# Side chains at the interface of a DUF1579 minibinder

The target is a DUF1579 domain-containing protein from Bacteroidota, and the sequence shown may be one domain of it.

Target sequence: MRIIVLIIIGLNFTFSAYTQEKTESVDQLNFMVGKWDGNGWILGKDRIKKHFSQSEIIQSKVKGRALIVNGLGYEIDSTGAITDREIHEAFGIISYNNERKTVTMISFSSMKGRMESDMMILGEKKLQWSFKDEKSGATIRFTEDFSKENKWSEIGEVSMDGENWHQFFEMNLSKQ

The site spans strands and loops, mixing nonpolar residues such as L43, I140, M160 and F168 with charged ones such as K45, R47, K135 and D161. The binder is a helical protein of 75 residues.

Starting binder: SKSEKIIKLAEEAIEALESGDQERAIDILVELADLNEDMQYVAYIPVPNFPPTTTKAIIKFLRKIIKENEEKLKE

Modelled complex:
Amino acid sequence: MRIIVLIIIGLNFTFSAYTQEKTESVDQLNFMVGKWDGNGWILGKDRIKKHFSQSEIIQSKVKGRALIVNGLGYEIDSTGAITDREIHEAFGIISYNNERKTVTMISFSSMKGRMESDMMILGEKKLQWSFKDEKSGATIRFTEDFSKENKWSEIGEVSMDGENWHQFFEMNLSKQ
Amino acid sequence: SKSEKIIKLAEEAIEALESGDQERAIDILVELADLNEDMQYVAYIPVPNFPPTTTKAIIKFLRKIIKENEEKLKE
Repeated sequence: MRIIVLIIIGLNFTFSAYTQEKTESVDQLNFMVGKWDGNGWILGKDRIKKHFSQSEIIQSKVKGRALIVNGLGYEIDSTGAITDREIHEAFGIISYNNERKTVTMISFSSMKGRMESDMMILGEKKLQWSFKDEKSGATIRFTEDFSKENKWSEIGEVSMDGENWHQFFEMNLSKQ
Repeated sequence: SKSEKIIKLAEEAIEALESGDQERAIDILVELADLNEDMQYVAYIPVPNFPPTTTKAIIKFLRKIIKENEEKLKE
């Protein structure tokens, strides 16, 4: 009788540990890790594209429990020169959110304060982050494409109705 | 006041959207974006073809903006 009880306790402990480890890791996103450089554009409030040079650094932390994202962009002027004017900065933390039961990104950008975005897998090395702007009711989504070797393409889109999407952002980066 | 200007522009934007004057509506939305951070993402939506569902959603948001700024004027 005592031996049977000990075996049951051991099996439950092993199962619980295995399940918790798999649900807390973001190692499936390790293809994002690296230093990335390239160019992009974002619409200004006047609807004119502002071109920028972008640097992104993505690092794995806490043994694969989190990724951190550091992005910084400088405006490119009408002559094609990279200026000292900071136009796009973002910081993000990608991790498994146990309350939502999904991977999320907590982020801060030069245009917004704190946001939390849900991840959706679109395909192999293709994913999408989305959030609702509570002030306007708009939905914003960013689509990431890492499917081409050493390439990272991103587009940002907005919708007021969830059906009609309008692009306001694009960047195309290469791994250093 | 800033609130009075926002209310006036939002009312004009609704009129433009309801009448199908999309170019005028966009110009007003761009001006509102300089005055109100809540317009940040809405100002990105391009002309000339606002789908009806998008138009309704923008009008709903503009009515919310009007109400909020009317409440500010009472304080």

All structures and binding effects here come from computation, not from observation. Each candidate carries one or two swaps and is compared with the template, the best design so far. Swaps are always in the binder, and target residues are identified as such.

## Helices 2 and 3

Is the predicted effect of A33E in helix 2 and E37D in helix 3 to increase binding, decrease it or leave it unchanged?

Result: Decreased. E33 rests against target K45 as alanine does, but forms no salt bridge despite its opposite charge. Neither acid at position 37 makes lasting contact, so the contacts leave the decline unexplained.

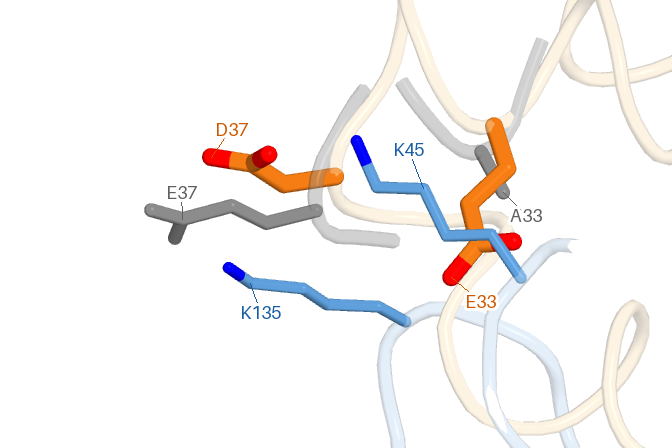
A33E and E37D near target K45 and K135, with old side chains gray, new ones orange and target residues blue. These views use one predicted model apiece and draw its polar contacts as dashes; only those that persist from model to model count as bonds in the text.

Should the candidate with D38E and V42Q, both in helix 3, be considered a predicted downgrade?

Result: Yes, a large one. D38 forms a salt bridge with target K135, which the longer glutamate only grazes. V42 lies against target M160, whereas the polar glutamine leaves it and just brushes target R47. Either loss could be responsible.

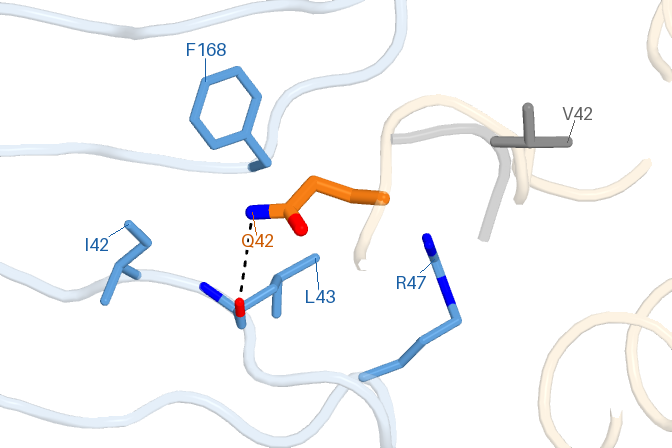
V42Q with target I42, L43, R47 and F168, the old binder superimposed on the new pose.

## Helix 4

Do A57Q and F61Y, both in helix 4, improve predicted binding?

Result: No, they weaken it. Q57 retains alanine's contact with target M160 and also reaches target D161. Y61 stays against target S136 but loses phenylalanine's contact with target K135. Both swaps add polarity, which may suit this patch poorly.

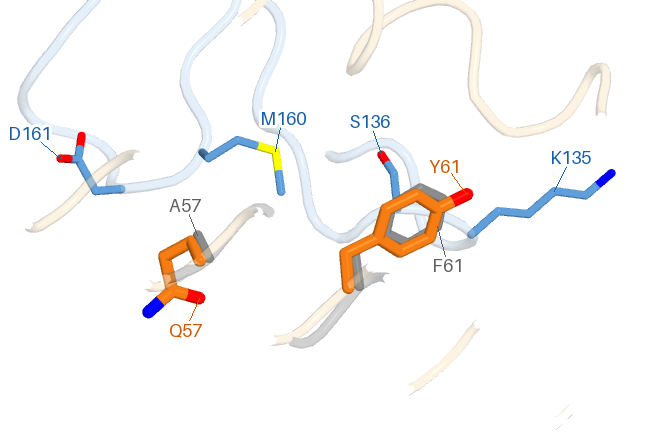
A57Q and F61Y beside target K135, S136, M160 and D161.

## Position 41 and the target's strands

How should the predicted effect of Y41M in helix 3 on binding be classified?

Result: Decreased. The tyrosine lies across target F131, D133 and I140. Methionine keeps D133 and I140 but misses F131, and binder Y44 loses touch with target F168. A flexible chain seems to fill this space less well than a broad, rigid ring.

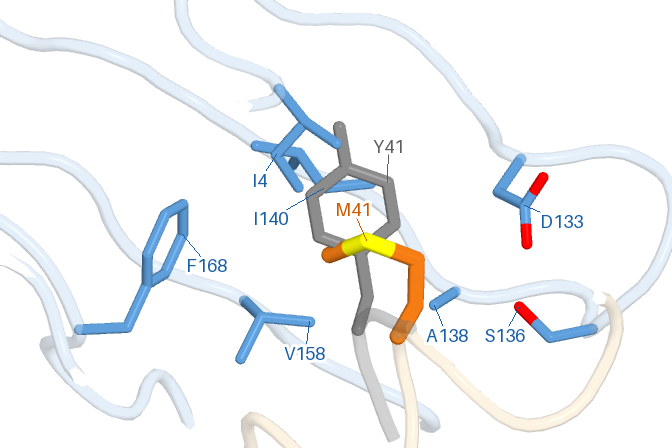
Y41M among target D133, A138, I140, V158 and F168.

Is the candidate with V30L in helix 2 and Y41Q a predicted step down from the template?

Result: Yes, a downgrade. L30 settles against target R47, which valine only skims, but Q41 replaces the ring's packing with glancing contacts. Binder Y44 shifts from target L43 and F168 to target K45. The lost nonpolar packing plausibly outweighs the gains, which include a hydrogen bond from binder V47 to target R47.

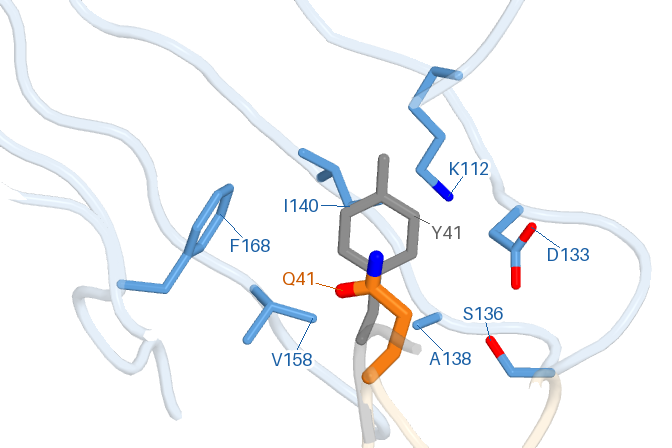
Y41Q with target K112, D133, I140, V158 and F168.

Do Q40M and Y41A, neighbors in helix 3, make a better predicted binder?

Result: No, a worse one. Q40 has faint contact with target M111 and K112, and M40 has none that persists. A41 gives up the tyrosine's packing and only brushes target V158, probably because a methyl group cannot replace a ring.

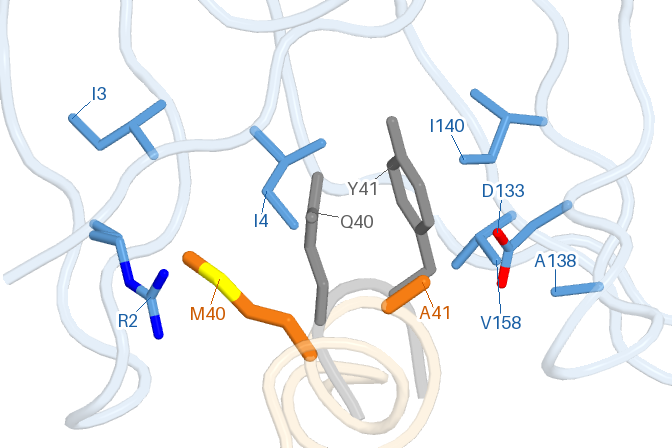
Q40M and Y41A with target D133, A138, I140 and V158.

## Polar contacts with the target's loops

With D38N in helix 3 and T53F in helix 4, does predicted binding rise, fall or hold steady?

Result: It falls sharply. The candidate cannot be placed reliably on the target, so its contacts are unknown. Asparagine lacks the charge behind D38's salt bridge to target K135, and phenylalanine lacks the hydroxyl with which T53 can hydrogen-bond to target D161 and N164. Either omission could matter.

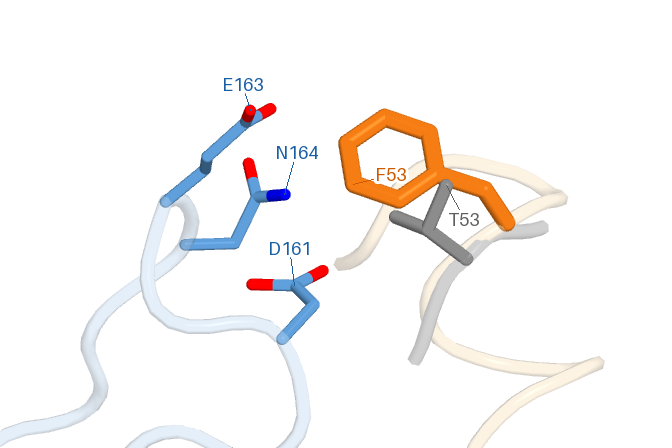
T53F with target D161, E163 and N164.

## The end of helix 3

Should A43V with Y44L, at the end of helix 3, count as a predicted downgrade?

Result: No, an upgrade. V43 keeps alanine's backbone hydrogen bond to target R47 and adds contact with target K45, whose long carbon chain can support a nonpolar neighbor. L44 touches target L43 and F168 as tyrosine does, so those contacts need no ring. Credit cannot be divided, and both swaps enter the template.

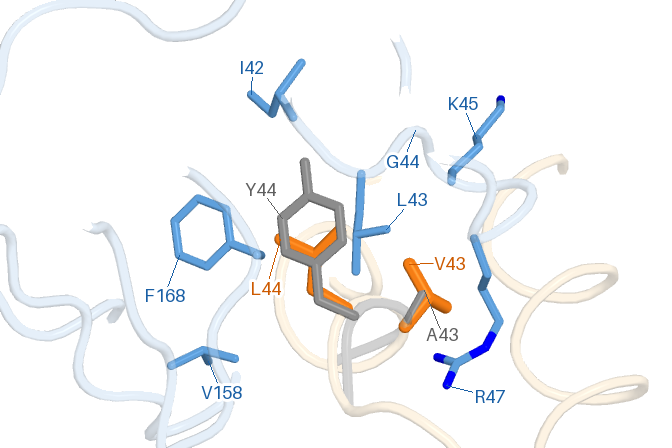
A43V and Y44L beside target L43, K45, R47 and F168.

## The connecting loop and its flanking helices

Do P51K, in the loop before helix 4, and F61W represent a predicted improvement?

Result: No, a large regression. K51 stays against target N164, though without proline's backbone rigidity. W61 keeps contact with target S136, hydrogen-bonds to its backbone and reaches target M160. However, binder Y41 loses target F131, and binder K64 loses its hydrogen bond to the backbone of target K135. The bulkier ring may unsettle the fit.

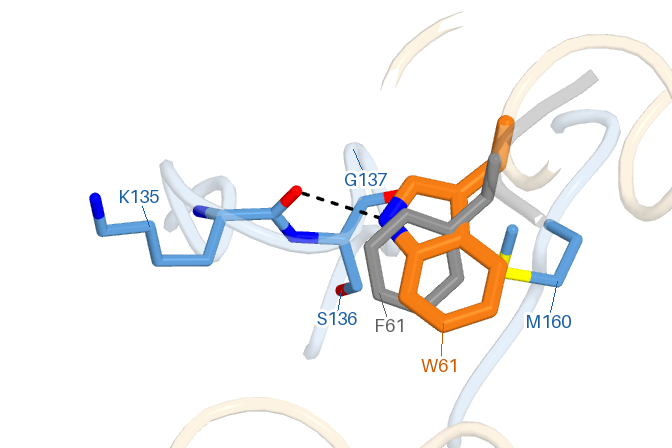
F61W beside target K135, S136, G137 and M160.

Is binding expected to increase, decrease or stay the same with I45L in the loop and F61Y?

Result: Decrease. L45 preserves the backbone hydrogen bond to target R47 and contact with target M160, but loses target H166, to which binder L44 now hydrogen-bonds. Y61 still meets target S136. Binder D34 loses a salt bridge to target K45, and binder Y41 parts from target F131. Leucine's different branching may shift the loop, though F61Y could also contribute.

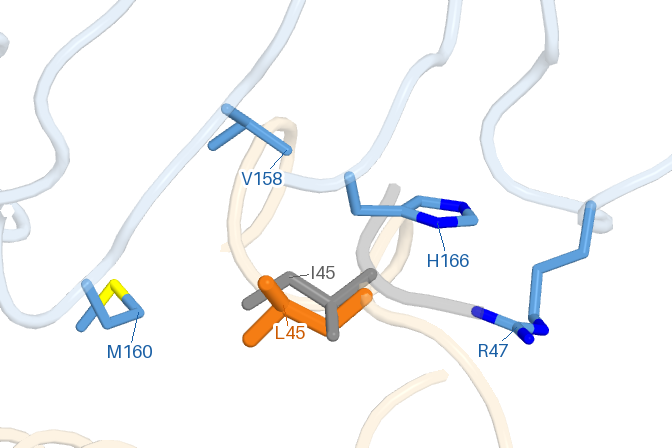
I45L with target R47, V158, M160 and H166.

Is P46A, in the same loop, predicted to be a downgrade?

Result: No, an upgrade. Proline rests on target H166, whereas alanine makes a backbone hydrogen bond to target R47. Binder I45 loses its own bond to R47 but gains contact with target V158, and the salt bridge from binder D38 disappears. Removing proline frees a backbone NH and may let the loop settle more comfortably. P46A joins the template.

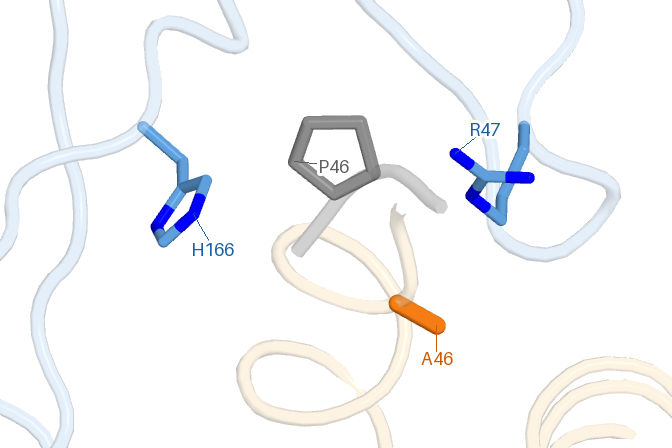
P46A with target R47 and H166.

Does pairing I26M in helix 2 with F61Y improve predicted binding?

Result: No, it is much worse. M26 leans on target R47, which isoleucine only grazes in this template, and Y61 remains against target S136. Binder V47 gains target H166 while binder I45 loses target V158. These modest shifts do not explain so large a drop.

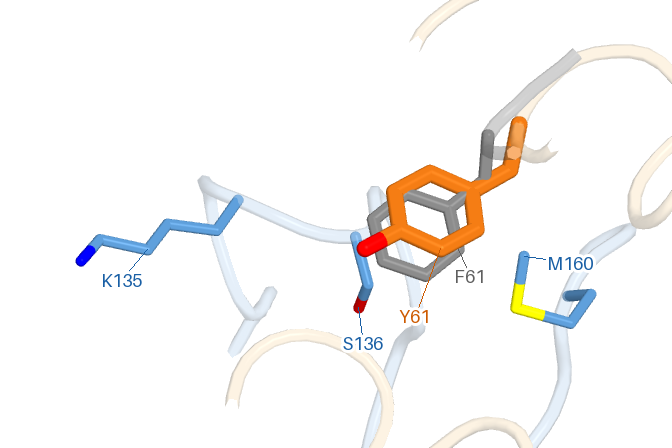
F61Y with target K135, S136 and M160.

Does V43E, in helix 3, raise predicted binding, lower it or leave it alone?

Result: It lowers it greatly. In this template V43 lies against target R47. Glutamate contacts target K45 instead and forms no salt bridge with either. New contacts from binder V47 to target H166 and binder F61 to target M160 do not compensate. The position appears to favor a small nonpolar group, despite the positive charges nearby.

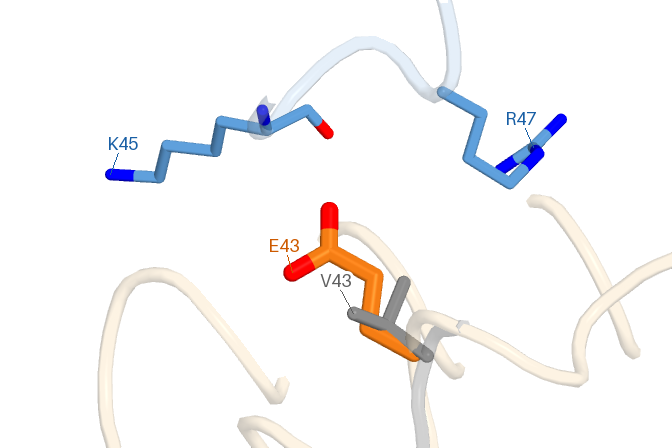
V43E beside target K45 and R47.

## Facing the target's K135 loop

Are I58R and F61Y, both in helix 4, together a predicted downgrade?

Result: Yes, a severe one. In the template, I58 lightly touches target M160 and F61 rests on target S136. The candidate has no dependable modelled placement. A long, charged arginine might disturb the binder's own packing, but its effect cannot be separated from that of F61Y.

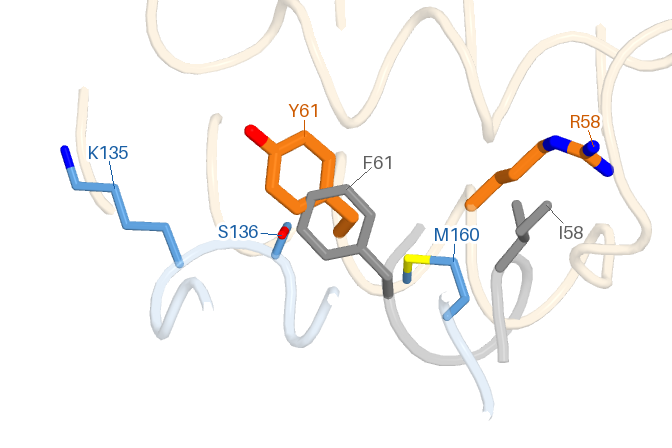
I58R and F61Y with target K135, S136 and M160.

Do D38Y and Y41N, both in helix 3, improve on the template's predicted binding?

Result: No, they set it back. Y38 touches target K135, as aspartate does. N41 trades the ring's packing for hydrogen bonds to target K112 and D133. Binder K64 gains a hydrogen bond to the backbone of target E134, while binder I45 loses target H166. The polar gains seem a poor substitute for the lost packing.

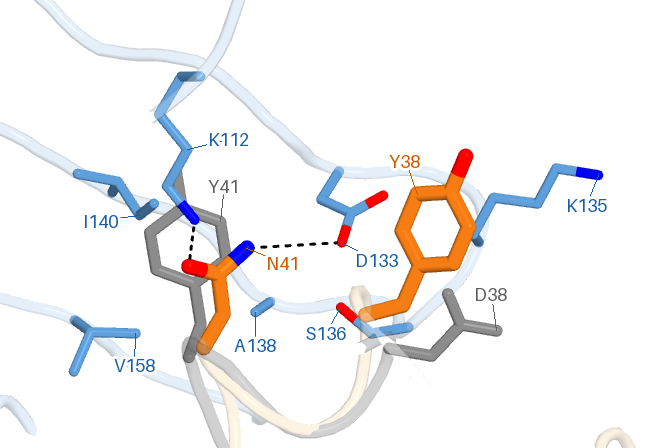
D38Y and Y41N among target K112, D133, K135 and I140.

How should the predicted effect of E37D in helix 3 with F61L in helix 4 on binding be classified?

Result: Increased. Position 37 still makes no lasting contact, and L61 meets target S136 as phenylalanine does. Binder Y41 gains target A138, and binder V47 gains target H166. The backbone hydrogen bond to target R47 returns from binder A46 to I45, which loses target V158 and M160. The smaller leucine may ease the fit, but neither swap is tested alone. Both are kept.

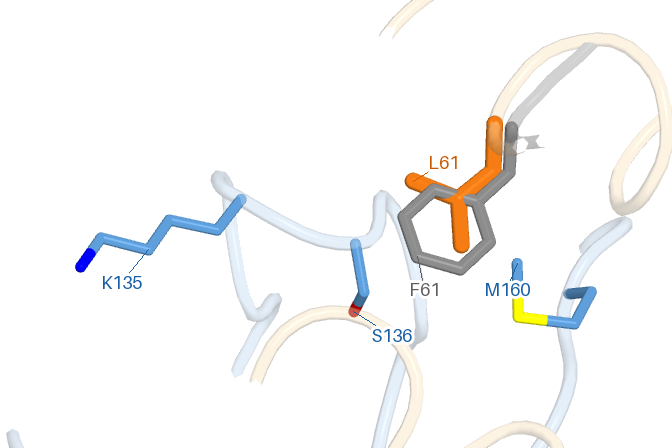
F61L beside target K135, S136 and M160.

## What the target wants from a binder

The best design carries E37D, A43V, Y44L, P46A and F61L. It is predicted to bind far better than the starting design, with a confidently modelled interface.

Final binder: SKSEKIIKLAEEAIEALESGDQERAIDILVELADLNDDMQYVVLIAVPNFPPTTTKAIIKLLRKIIKENEEKLKE

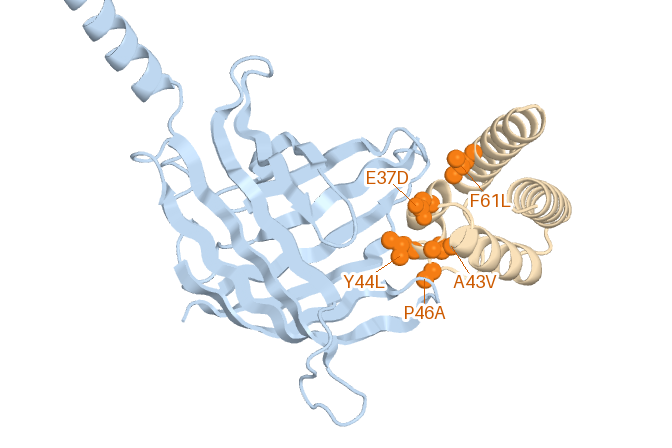
The final complex, with the target pale blue, the binder pale orange and side chains that differ from the start as orange spheres.

The predictions favor a nonpolar center. Binder Y41 covers target D133, A138 and I140, and every candidate replacing its ring fares worse. Binder V42 and A57 suit target M160 with small nonpolar side chains, while L44 meets target L43 and F168. Binder V43 and I45 make backbone hydrogen bonds to target R47, and I45 and V47 rest against target H166. Alanine is preferred to proline at binder position 46.

At the edges, the favored design keeps binder D38 beside target K135, and K64 hydrogen-bonded to that residue's backbone. The small hydroxyl-bearing T53 and T54 of the binder hydrogen-bond to target D161, with T53 also reaching target N164. Leucine suits binder position 61, beside target S136.

The predictions argue most directly against glutamate at binder position 43 and methionine at 41. Tyrosine or tryptophan at 61, arginine at 58, glutamine at 42 and phenylalanine at 53 also look unfavorable, though each is tested only alongside another swap. An added hydrogen bond or a nearby opposite charge is not enough to justify giving up nonpolar packing.